Side-chain substitutions in a nanobody against a DUF1801 protein

The target was a DUF1801 domain-containing protein from Pseudomonadota.

Target sequence: MTAPGVDALLRSVADGKLRQDCYFLVKLMQNVVGEPARVCGDSVLGFGSRPGRAAGAEGDFRLGFAPRRNEITLYLGGGLEGLETIVARLGKYRAGKACLHLKGLDGINPTVLQQLLVEANARARAG

Starting nanobody, numbered sequentially along the chain: QVQLVESGGGLVQAGGSLRLSCAASGSSFSNLVMGWYRQAPGKQRDFLAVILLDGSTEYADSVKGRFTISRDNAKNTAYLQMNSLKVEDTAVYYCAALSLRGRIKRYWGQGTQVTVSS

Computed backbone of the complex, before any changes:
Amino acid sequence: MTAPGVDALLRSVADGKLRQDCYFLVKLMQNVVGEPARVCGDSVLGFGSRPGRAAGAEGDFRLGFAPRRNEITLYLGGGLEGLETIVARLGKYRAGKACLHLKGLDGINPTVLQQLLVEANARARAG
Amino acid sequence: QVQLVESGGGLVQAGGSLRLSCAASGSSFSNLVMGWYRQAPGKQRDFLAVILLDGSTEYADSVKGRFTISRDNAKNTAYLQMNSLKVEDTAVYYCAALSLRGRIKRYWGQGTQVTVSS
């Protein structure tokens, strides 16, 4: 059994609108982090590495996302604490324990999304 | 509001080529992420290609190497060059725009029919 690569994971997204959104998000996160995507676990596209984590360890990324059947789950390496003011301006989302669930990118403020990712990346780098 | 109008569809023999055009109006084209989709009867609308604001492109495996998405910002138009067409490519082709001005919104054209005969 072979874990999928980045291209394979993105091609597995059945909803074409969601897949287009995922391609946009890959580019955005790569630009913010300065590193290409890699597959983390079975279904997460991760960007960057975190201090104090072994290479390839669980959660060894600063930003990431997972395409789901009907949504995209954003993973912010340092969690959501301290980001509440930015997240409040994001648009349509559902907060999870340490993640944000988006019904695709419709209704999202792209400037706020970029601000969120920049701040989350910086916090994840600092540890 | 963004309006999208596809053109260039029609009947073509297998192995032939067509170029589809998607004229956009109603918003700045420079803020639109453009894409192409298709839908065969009784099937879901399938992703084919996207061109991002920086000109980078991504394709579905089924069309990679045969189809090319491009854009001309001066003409507010996106294109889909379709080469080596197969009967399986027969579908209604839709242009899509993801608008980044303000909150992200998605717009669709009315579609253009492409029929590939053997």
């Amino acid at each position: 059994m072979t874990a999928p690569g980045v291209d394979a994971l993105l091609r597995s997204v059945a909803d074409g609108k969601l897949r287009q959104d995922c391609y946009f998000l890959v580019k955005l996160m790569q630009n913010v982090v300065g590193e290409p995507a890699r597959v983390c676990g079975d279904s997460v596209l991760g960007f960057g590495s975190r201090p104090g984590r072994a290479a390839g360890a669980e959660g060894d990324f600063r930003l990431g996302f997972a395409p789901r059947r009907n949504e995209i789950t954003l993973y912010l390496g340092g969690g959501l604490e301290g980001l509440e003011t930015i997240v409040a301006r994001l648009g349509k989302y559902r907060a999870g324990k340490a993640c944000l669930h988006l019904k695709g990118l419709d209704g999202i403020n792209p400037t706020v999304l970029q601000q969120l990712l920049v701040e989350a990346n910086a916090r994840a780098r600092a540890g | 509001q963004v309006q999208l109008v596809e053109s260039g569809g029609g009947l073509v023999q297998a192995g032939g080529s067509l170029r589809l055009s998607c004229a956009a109006s109603g918003s700045s084209f420079s803020n639109l992420v453009m894409g192409w989709y298709r839908q065969a009867p009784g099937k879901q609308r399938d992703f084919l290609a996207v061109i991002l604001l920086d000109g980078s492109t991504e394709y579905a495996d089924s069309v990679k190497g045969r189809f090319t998405i491009s854009r001309d910002n001066a003409k507010n138009t996106a294109y889909l060059q379709m080469n080596s067409l197969k009967v399986e490519d027969t579908a209604v082709y839709y242009c899509a725009a993801l608008s980044l001005r303000g909150r992200i919104k998605r717009y669709w054209g009315q579609g253009t029919q492409v029929t590939v005969s053997s």

All structures, and every rise or fall in binding described here, were computed predictions that no measurement confirmed.

The first round changed V to T at nanobody position 33, in CDR1, and the mutation was predicted to be strongly deleterious. V33 had only grazed target Q20 and F24, yet with threonine no reliable binding pose was found. The two side chains are similar in size, so the cost may have come from placing a hydroxyl in a sheltered spot beside an aromatic ring. The starting sequence remained the working design.

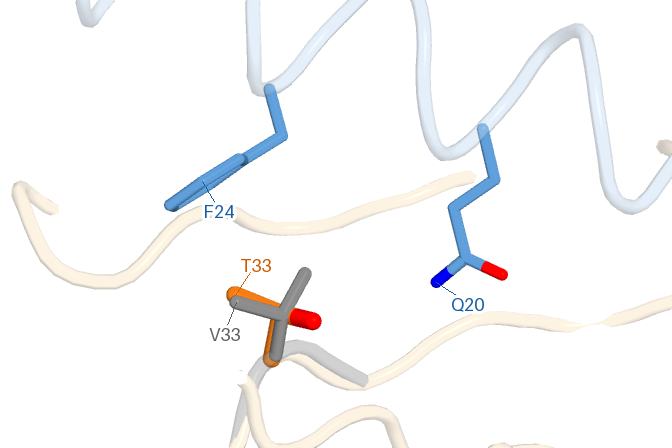
V (gray) to T (orange) at position 33, overlaid on the earlier pose, with target Q20 and F24 in blue. In every panel, a dashed line is a polar contact in that particular model; the text follows the consensus of the predictions, so the two can differ.

Round 2 changed L to F at position 52, in CDR2. Predicted affinity was much higher. Leucine had rested against target K27 alone, whereas phenylalanine also reached Y23 and F24 on the same helix, suggesting that a flat, nonpolar ring suited this aromatic patch. Elsewhere, nanobody Y37 gained packing against target Q20 and nanobody S56 gained a hydrogen bond to target K27, although nanobody D61 came near the like charge of target D7. F52 entered the working design.

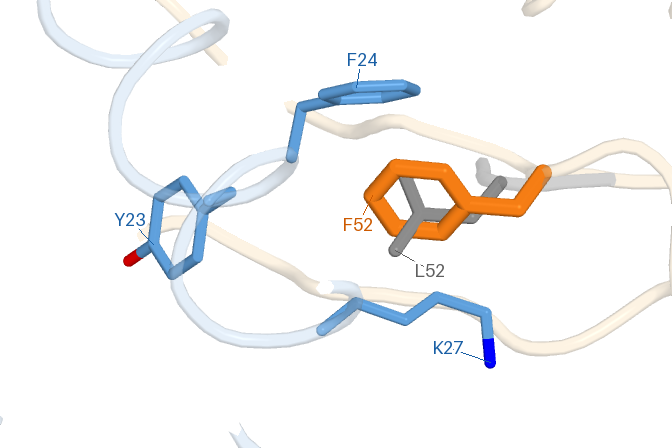
L to F at position 52, with target Y23, F24 and K27.

In round 3, G to R at position 102, in CDR3, reduced predicted binding. Both residues made only glancing contact with target I108, N109 and P110, and the neighboring nanobody R103 lost its packing against target I108. The loop may have needed the flexibility of glycine, or tolerated another positive charge poorly. G102 was kept.

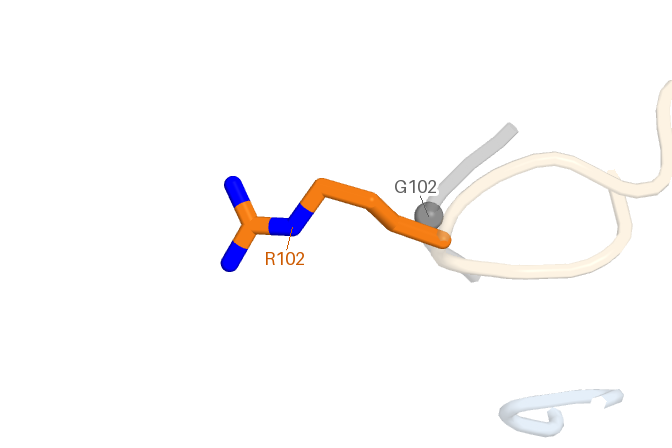
G to R at position 102, with no target residue near enough to be drawn.

Round 4 combined G to H at position 35, in CDR1, with R to N at position 106, in CDR3. The pair was predicted to destabilize the complex severely. G35 had only brushed target Q20, but R106 had lain against target K17, hydrogen-bonded to Q20 and formed salt bridges with D21 and D106. The variant could not be placed reliably and was dropped. Short, neutral asparagine cannot form those salt bridges, and histidine may have crowded the interface, but this round could not separate the effects.

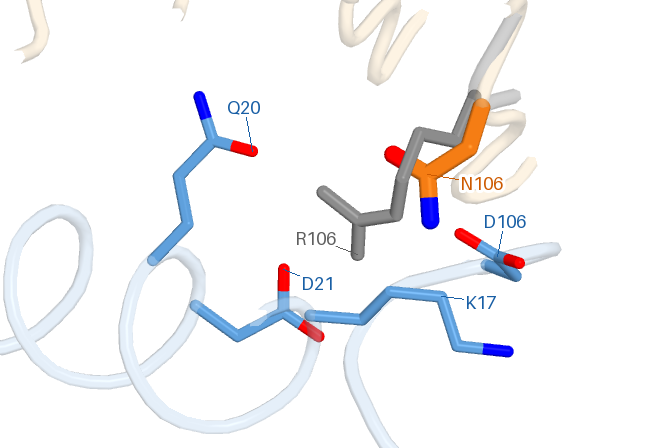
R to N at position 106, overlaid on the earlier pose, with target K17, Q20, D21 and D106.

Round 5 made two CDR3 mutations, R to I at position 103 and I to H at position 104, and predicted affinity was far lower. R103 had contacted target G107 and I108, with a hydrogen bond to the G107 backbone. I104 had nestled against target L105, D106 and P110 while its backbone hydrogen-bonded to those of G107 and I108. No dependable pose remained, perhaps because this close pairing of loops had been disturbed. The double mutant was discarded.

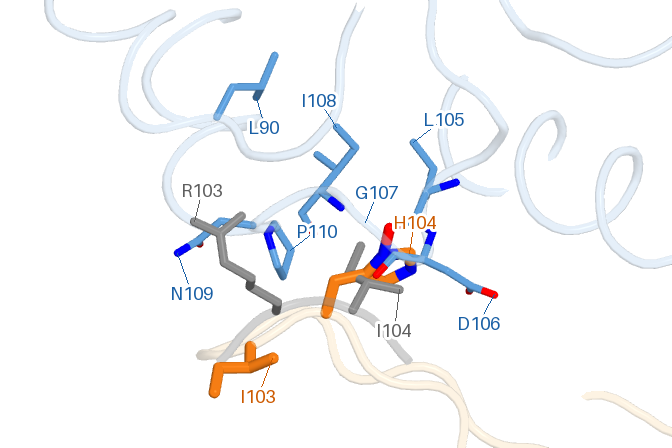
R to I at position 103 and I to H at position 104, with target L90 and L105 through P110.

In round 6, F to V at position 52 was predicted to be very harmful. The ring had spanned target Y23, F24 and K27, and the valine variant had no well-defined pose. A short side chain that branches close to the backbone probably could not reach across to the helix. F52 stayed.

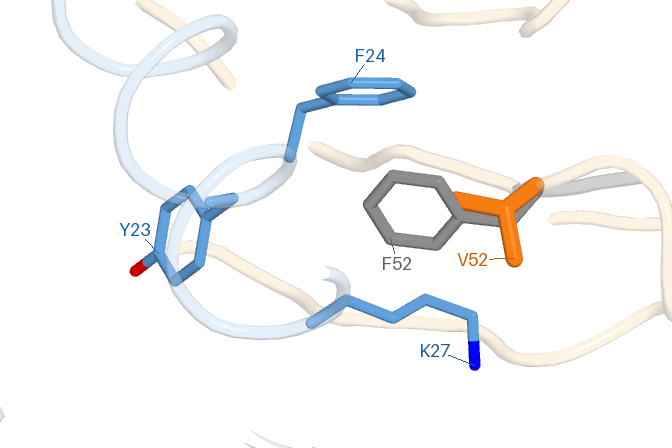
F to V at position 52, overlaid on the earlier pose, with target Y23, F24 and K27.

Round 7 paired T to A at position 57, in CDR2, with R to D at position 101, in CDR3. Predicted binding was improved. Neither position touched the target consistently before or after, so the contacts did not explain the gain. An effect on loop shape or overall charge was possible, but neither mutation could be credited alone. Both were carried forward.

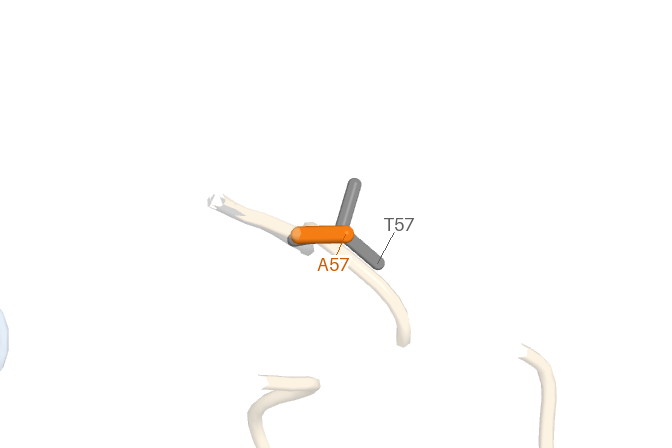
T to A at position 57, with no target residue near enough to be drawn.

Round 8 changed F to Y at position 52, which was predicted to be strongly deleterious. Tyrosine kept the contact with target K27 but lost Y23 and F24, and nanobody framework residue F47 lost its packing against target Q20. The added hydroxyl may have been too bulky or too polar to let the ring sit as before. The working design was unchanged.

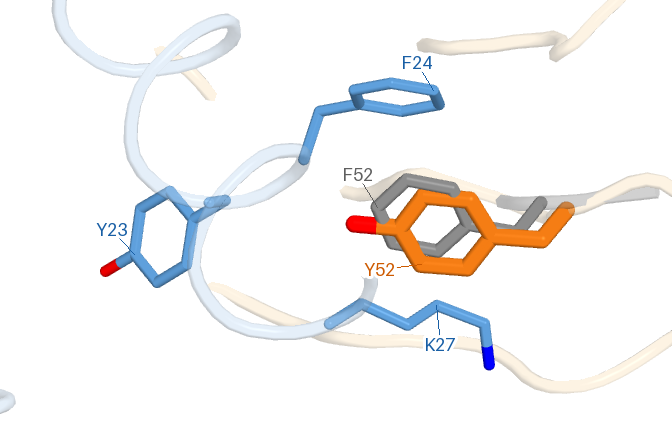
F to Y at position 52, with target Y23, F24 and K27.

With R to K at position 106, in round 9, predicted binding was greatly reduced. Arginine had engaged target K17 and Q20 while bridging D21 and D106, and lysine gave no reliable pose. Positive charge alone thus appeared insufficient. The broad guanidinium group of arginine can donate hydrogen bonds in several directions, which probably let it serve both aspartates. R106 was retained.

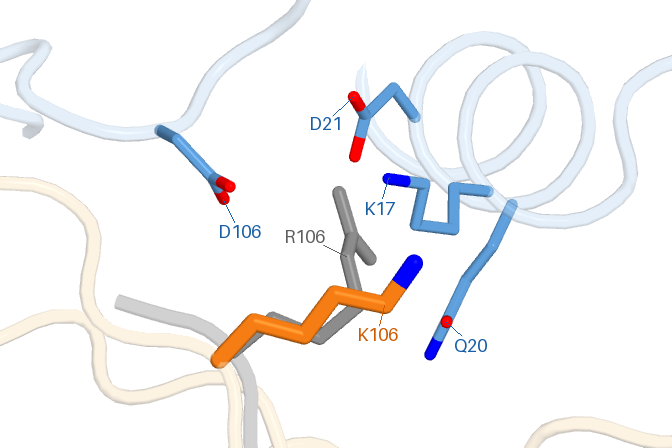
R to K at position 106, overlaid on the earlier pose, with target K17, Q20, D21 and D106.

Round 10 changed F back to L at position 52, and the reversion was predicted to be roughly neutral. Leucine touched target K27 but not Y23 or F24. Nanobody F47 lost contact with target Q20, nanobody S56 lost its hydrogen bond to target K27, and nanobody E58 approached the like charge of target D7. New packing of nanobody V50 against target Y23 may have compensated. The result cast doubt on the large advantage in round 2, which may have depended on the surrounding sequence or on variability in the predictions. F52 was kept.

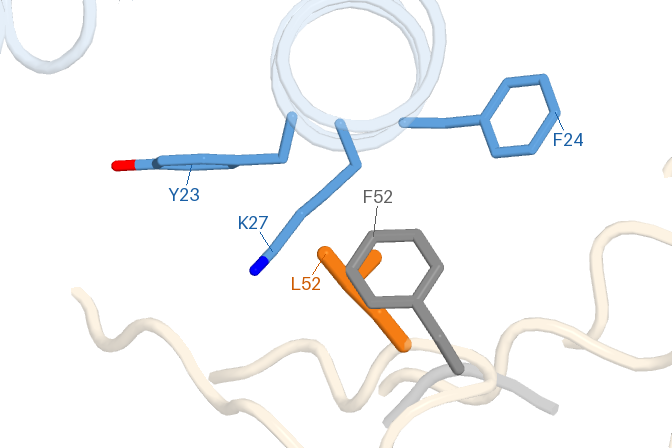
F to L at position 52, with target Y23, F24 and K27.

In round 11, R to I at position 103, made alone, was predicted to be beneficial. Isoleucine gave up the hydrogen bond to the backbone of target G107, but kept the packing against G107 and I108 and extended it to N109. A compact hydrophobic side chain apparently fitted this loop better than a long, charged one. The result also pointed to histidine at nanobody position 104 as the likely problem in round 5, although the background had since changed. I103 joined the working design.

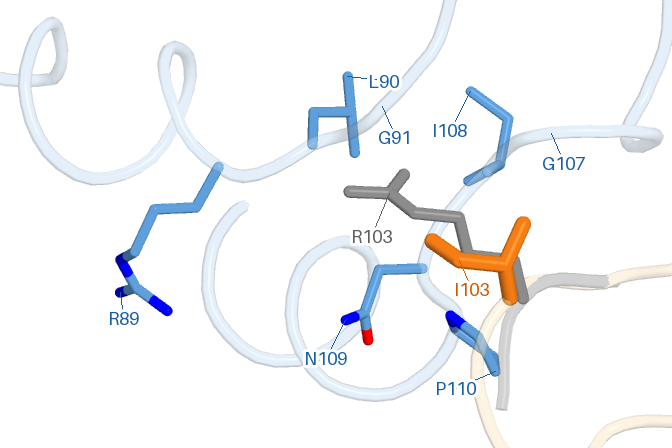
R to I at position 103, with target R89 through G91 and G107 through P110.

Round 12 made R to N at position 106 by itself. It was predicted to destabilize the complex greatly. Where arginine had lain against target K17 and paired with D21 and D106, asparagine left no trustworthy pose, presumably because it lacked both reach and charge. This mutation could have accounted for round 4, leaving the effect of histidine at nanobody position 35 unknown. It was not adopted.

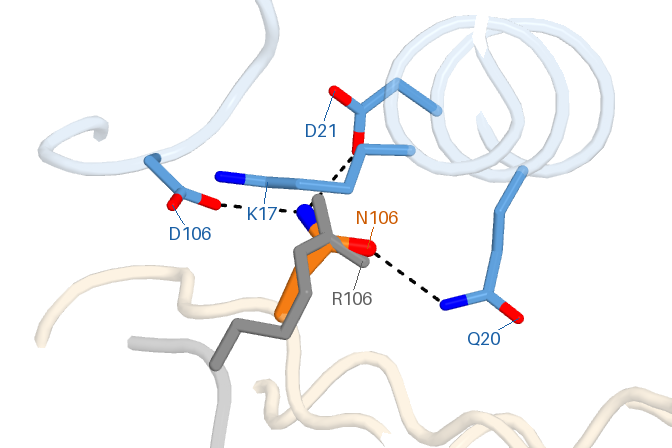
R to N at position 106, with target K17, Q20, D21 and D106.

Round 13 changed G to S at position 55, in CDR2, and predicted binding was essentially unchanged. Neither residue made lasting contact with the target, and the loop seemed to have room for a small polar side chain. The working design kept glycine.

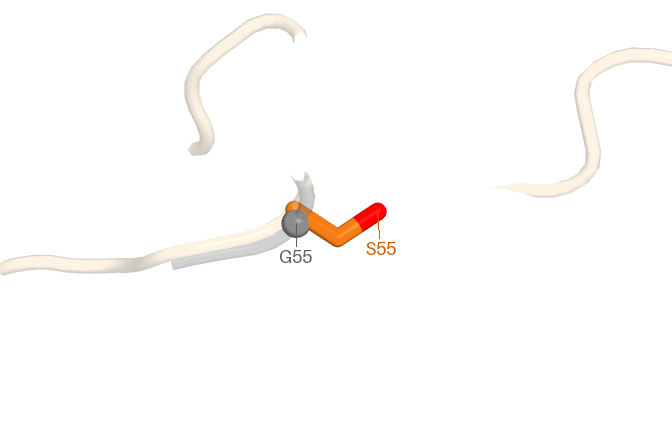
G to S at position 55, with no target residue near enough to be drawn.

Round 14 repeated F to Y at position 52, now alongside nanobody I103. Predicted affinity was much lower. Tyrosine held on to target F24 and K27 this time, and nanobody R106 gained a hydrogen bond to target Q20, but contact with target Y23 was again lost. Since leucine had lost that contact at little cost, the likelier explanation was the hydroxyl itself, which is costly to bury without a partner. F52 remained.

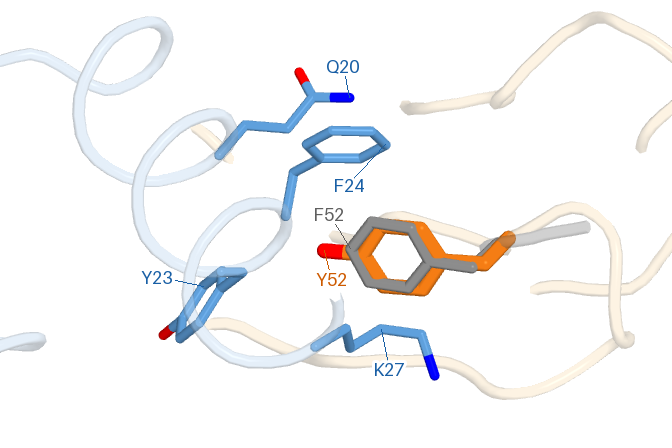
F to Y at position 52, with target Q20, Y23, F24 and K27.

In round 15, L to Y at position 98, in CDR3, was predicted to be very harmful. Leucine had just skimmed target Q20, D21 and D106, and the tyrosine variant could not be positioned with confidence. Those aspartates were the partners of nanobody R106, so the larger ring may have intruded on its salt bridges. L98 was retained.

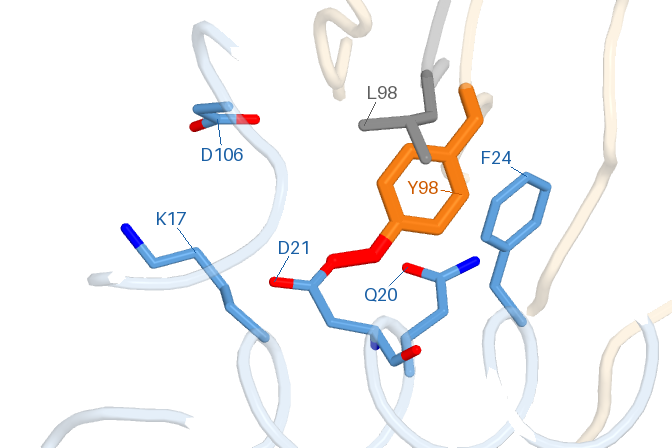
L to Y at position 98, with target K17, Q20, D21, F24 and D106.

Round 16 repeated F to L at position 52, which was predicted to be harmless but no real help. Contact at this position again narrowed to target K27, and nanobody S56 lost its hydrogen bond to that lysine. Meanwhile, nanobody V33, F47 and V50 gained packing against target F24, R19 and Y23, respectively. As before, neighbors appeared to cover surface that the ring had vacated. The working design kept F52.

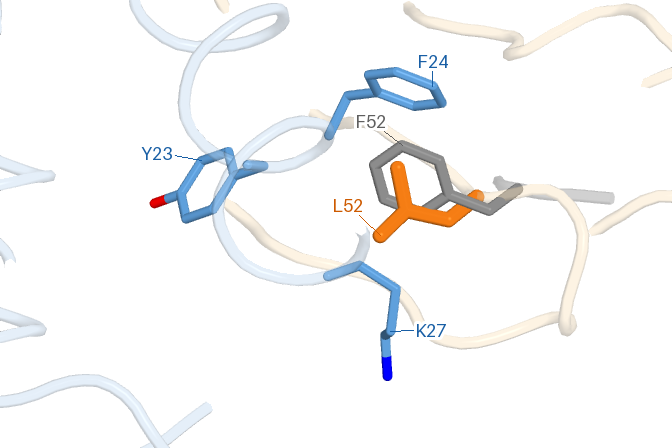
F to L at position 52, beside target Y23, F24 and K27.

Round 17 changed I to Y at position 103, and predicted binding was about the same. Tyrosine preserved the contacts with target G107, I108 and N109 and also reached G91. The site seemed open enough to accept a large ring, but the added contact brought no clear benefit, and I103 stayed.

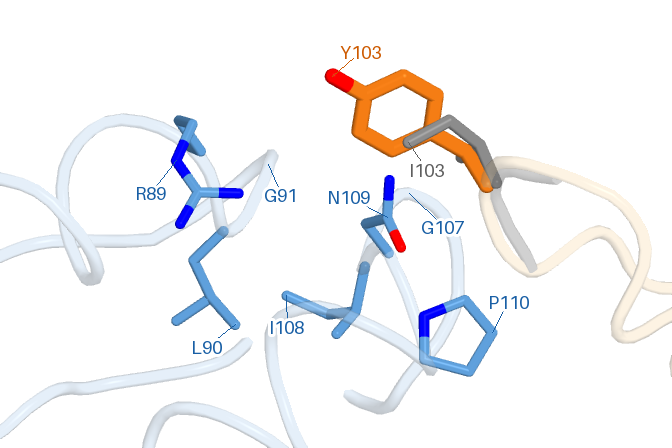
I to Y at position 103, with target R89 through G91 and G107 through P110.

The best design overall was therefore the working design from round 11. It carried L to F at position 52, T to A at position 57, R to D at position 101 and R to I at position 103. Its predicted affinity was much higher than that of the starting nanobody, and its interface was modelled with confidence.

Final sequence: QVQLVESGGGLVQAGGSLRLSCAASGSSFSNLVMGWYRQAPGKQRDFLAVIFLDGSAEYADSVKGRFTISRDNAKNTAYLQMNSLKVEDTAVYYCAALSLDGIIKRYWGQGTQVTVSS

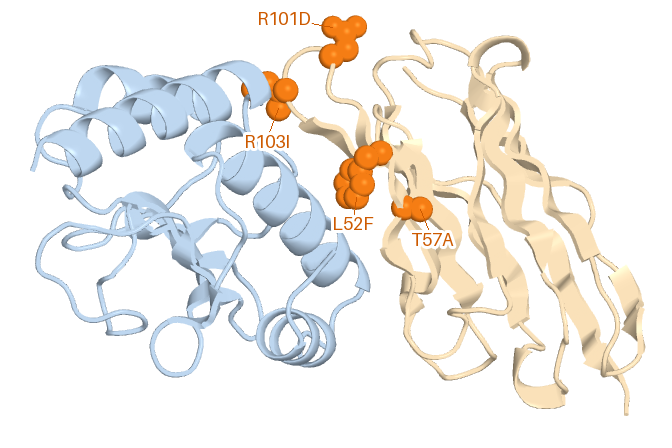
The final complex, with the target in pale blue, the nanobody in pale orange and the mutated side chains as orange spheres.

Taken together, the predictions favored a binder that covered both the target helix spanning G16 to K27 and the target segment from L105 to P110. Along the helix, nanobody Y37, F47, V50, E58, L100 and W108 supplied packing, while nanobody D54 and S56 made polar contacts with target K27. Nearby, nanobody D61 paired with target R11. None of these was varied, so their importance was inferred from contacts alone. Nanobody position 52 called for a large nonpolar side chain, with phenylalanine favored at first and leucine comparable later. Against the target loop, the predictions favored isoleucine or tyrosine at nanobody position 103, isoleucine with its backbone pairing at 104, and specifically arginine at 106 to bridge target D21 and D106. Alanine at nanobody position 57 and aspartate at 101 were favored as a pair, for reasons that remained unclear.

The predictions argued against valine or tyrosine at nanobody position 52, lysine or asparagine at 106, and probably histidine at 104. They also favored keeping nanobody V33, L98 and G102, where contact with the target was faint but the more polar or bulkier replacements tried were all predicted to reduce binding.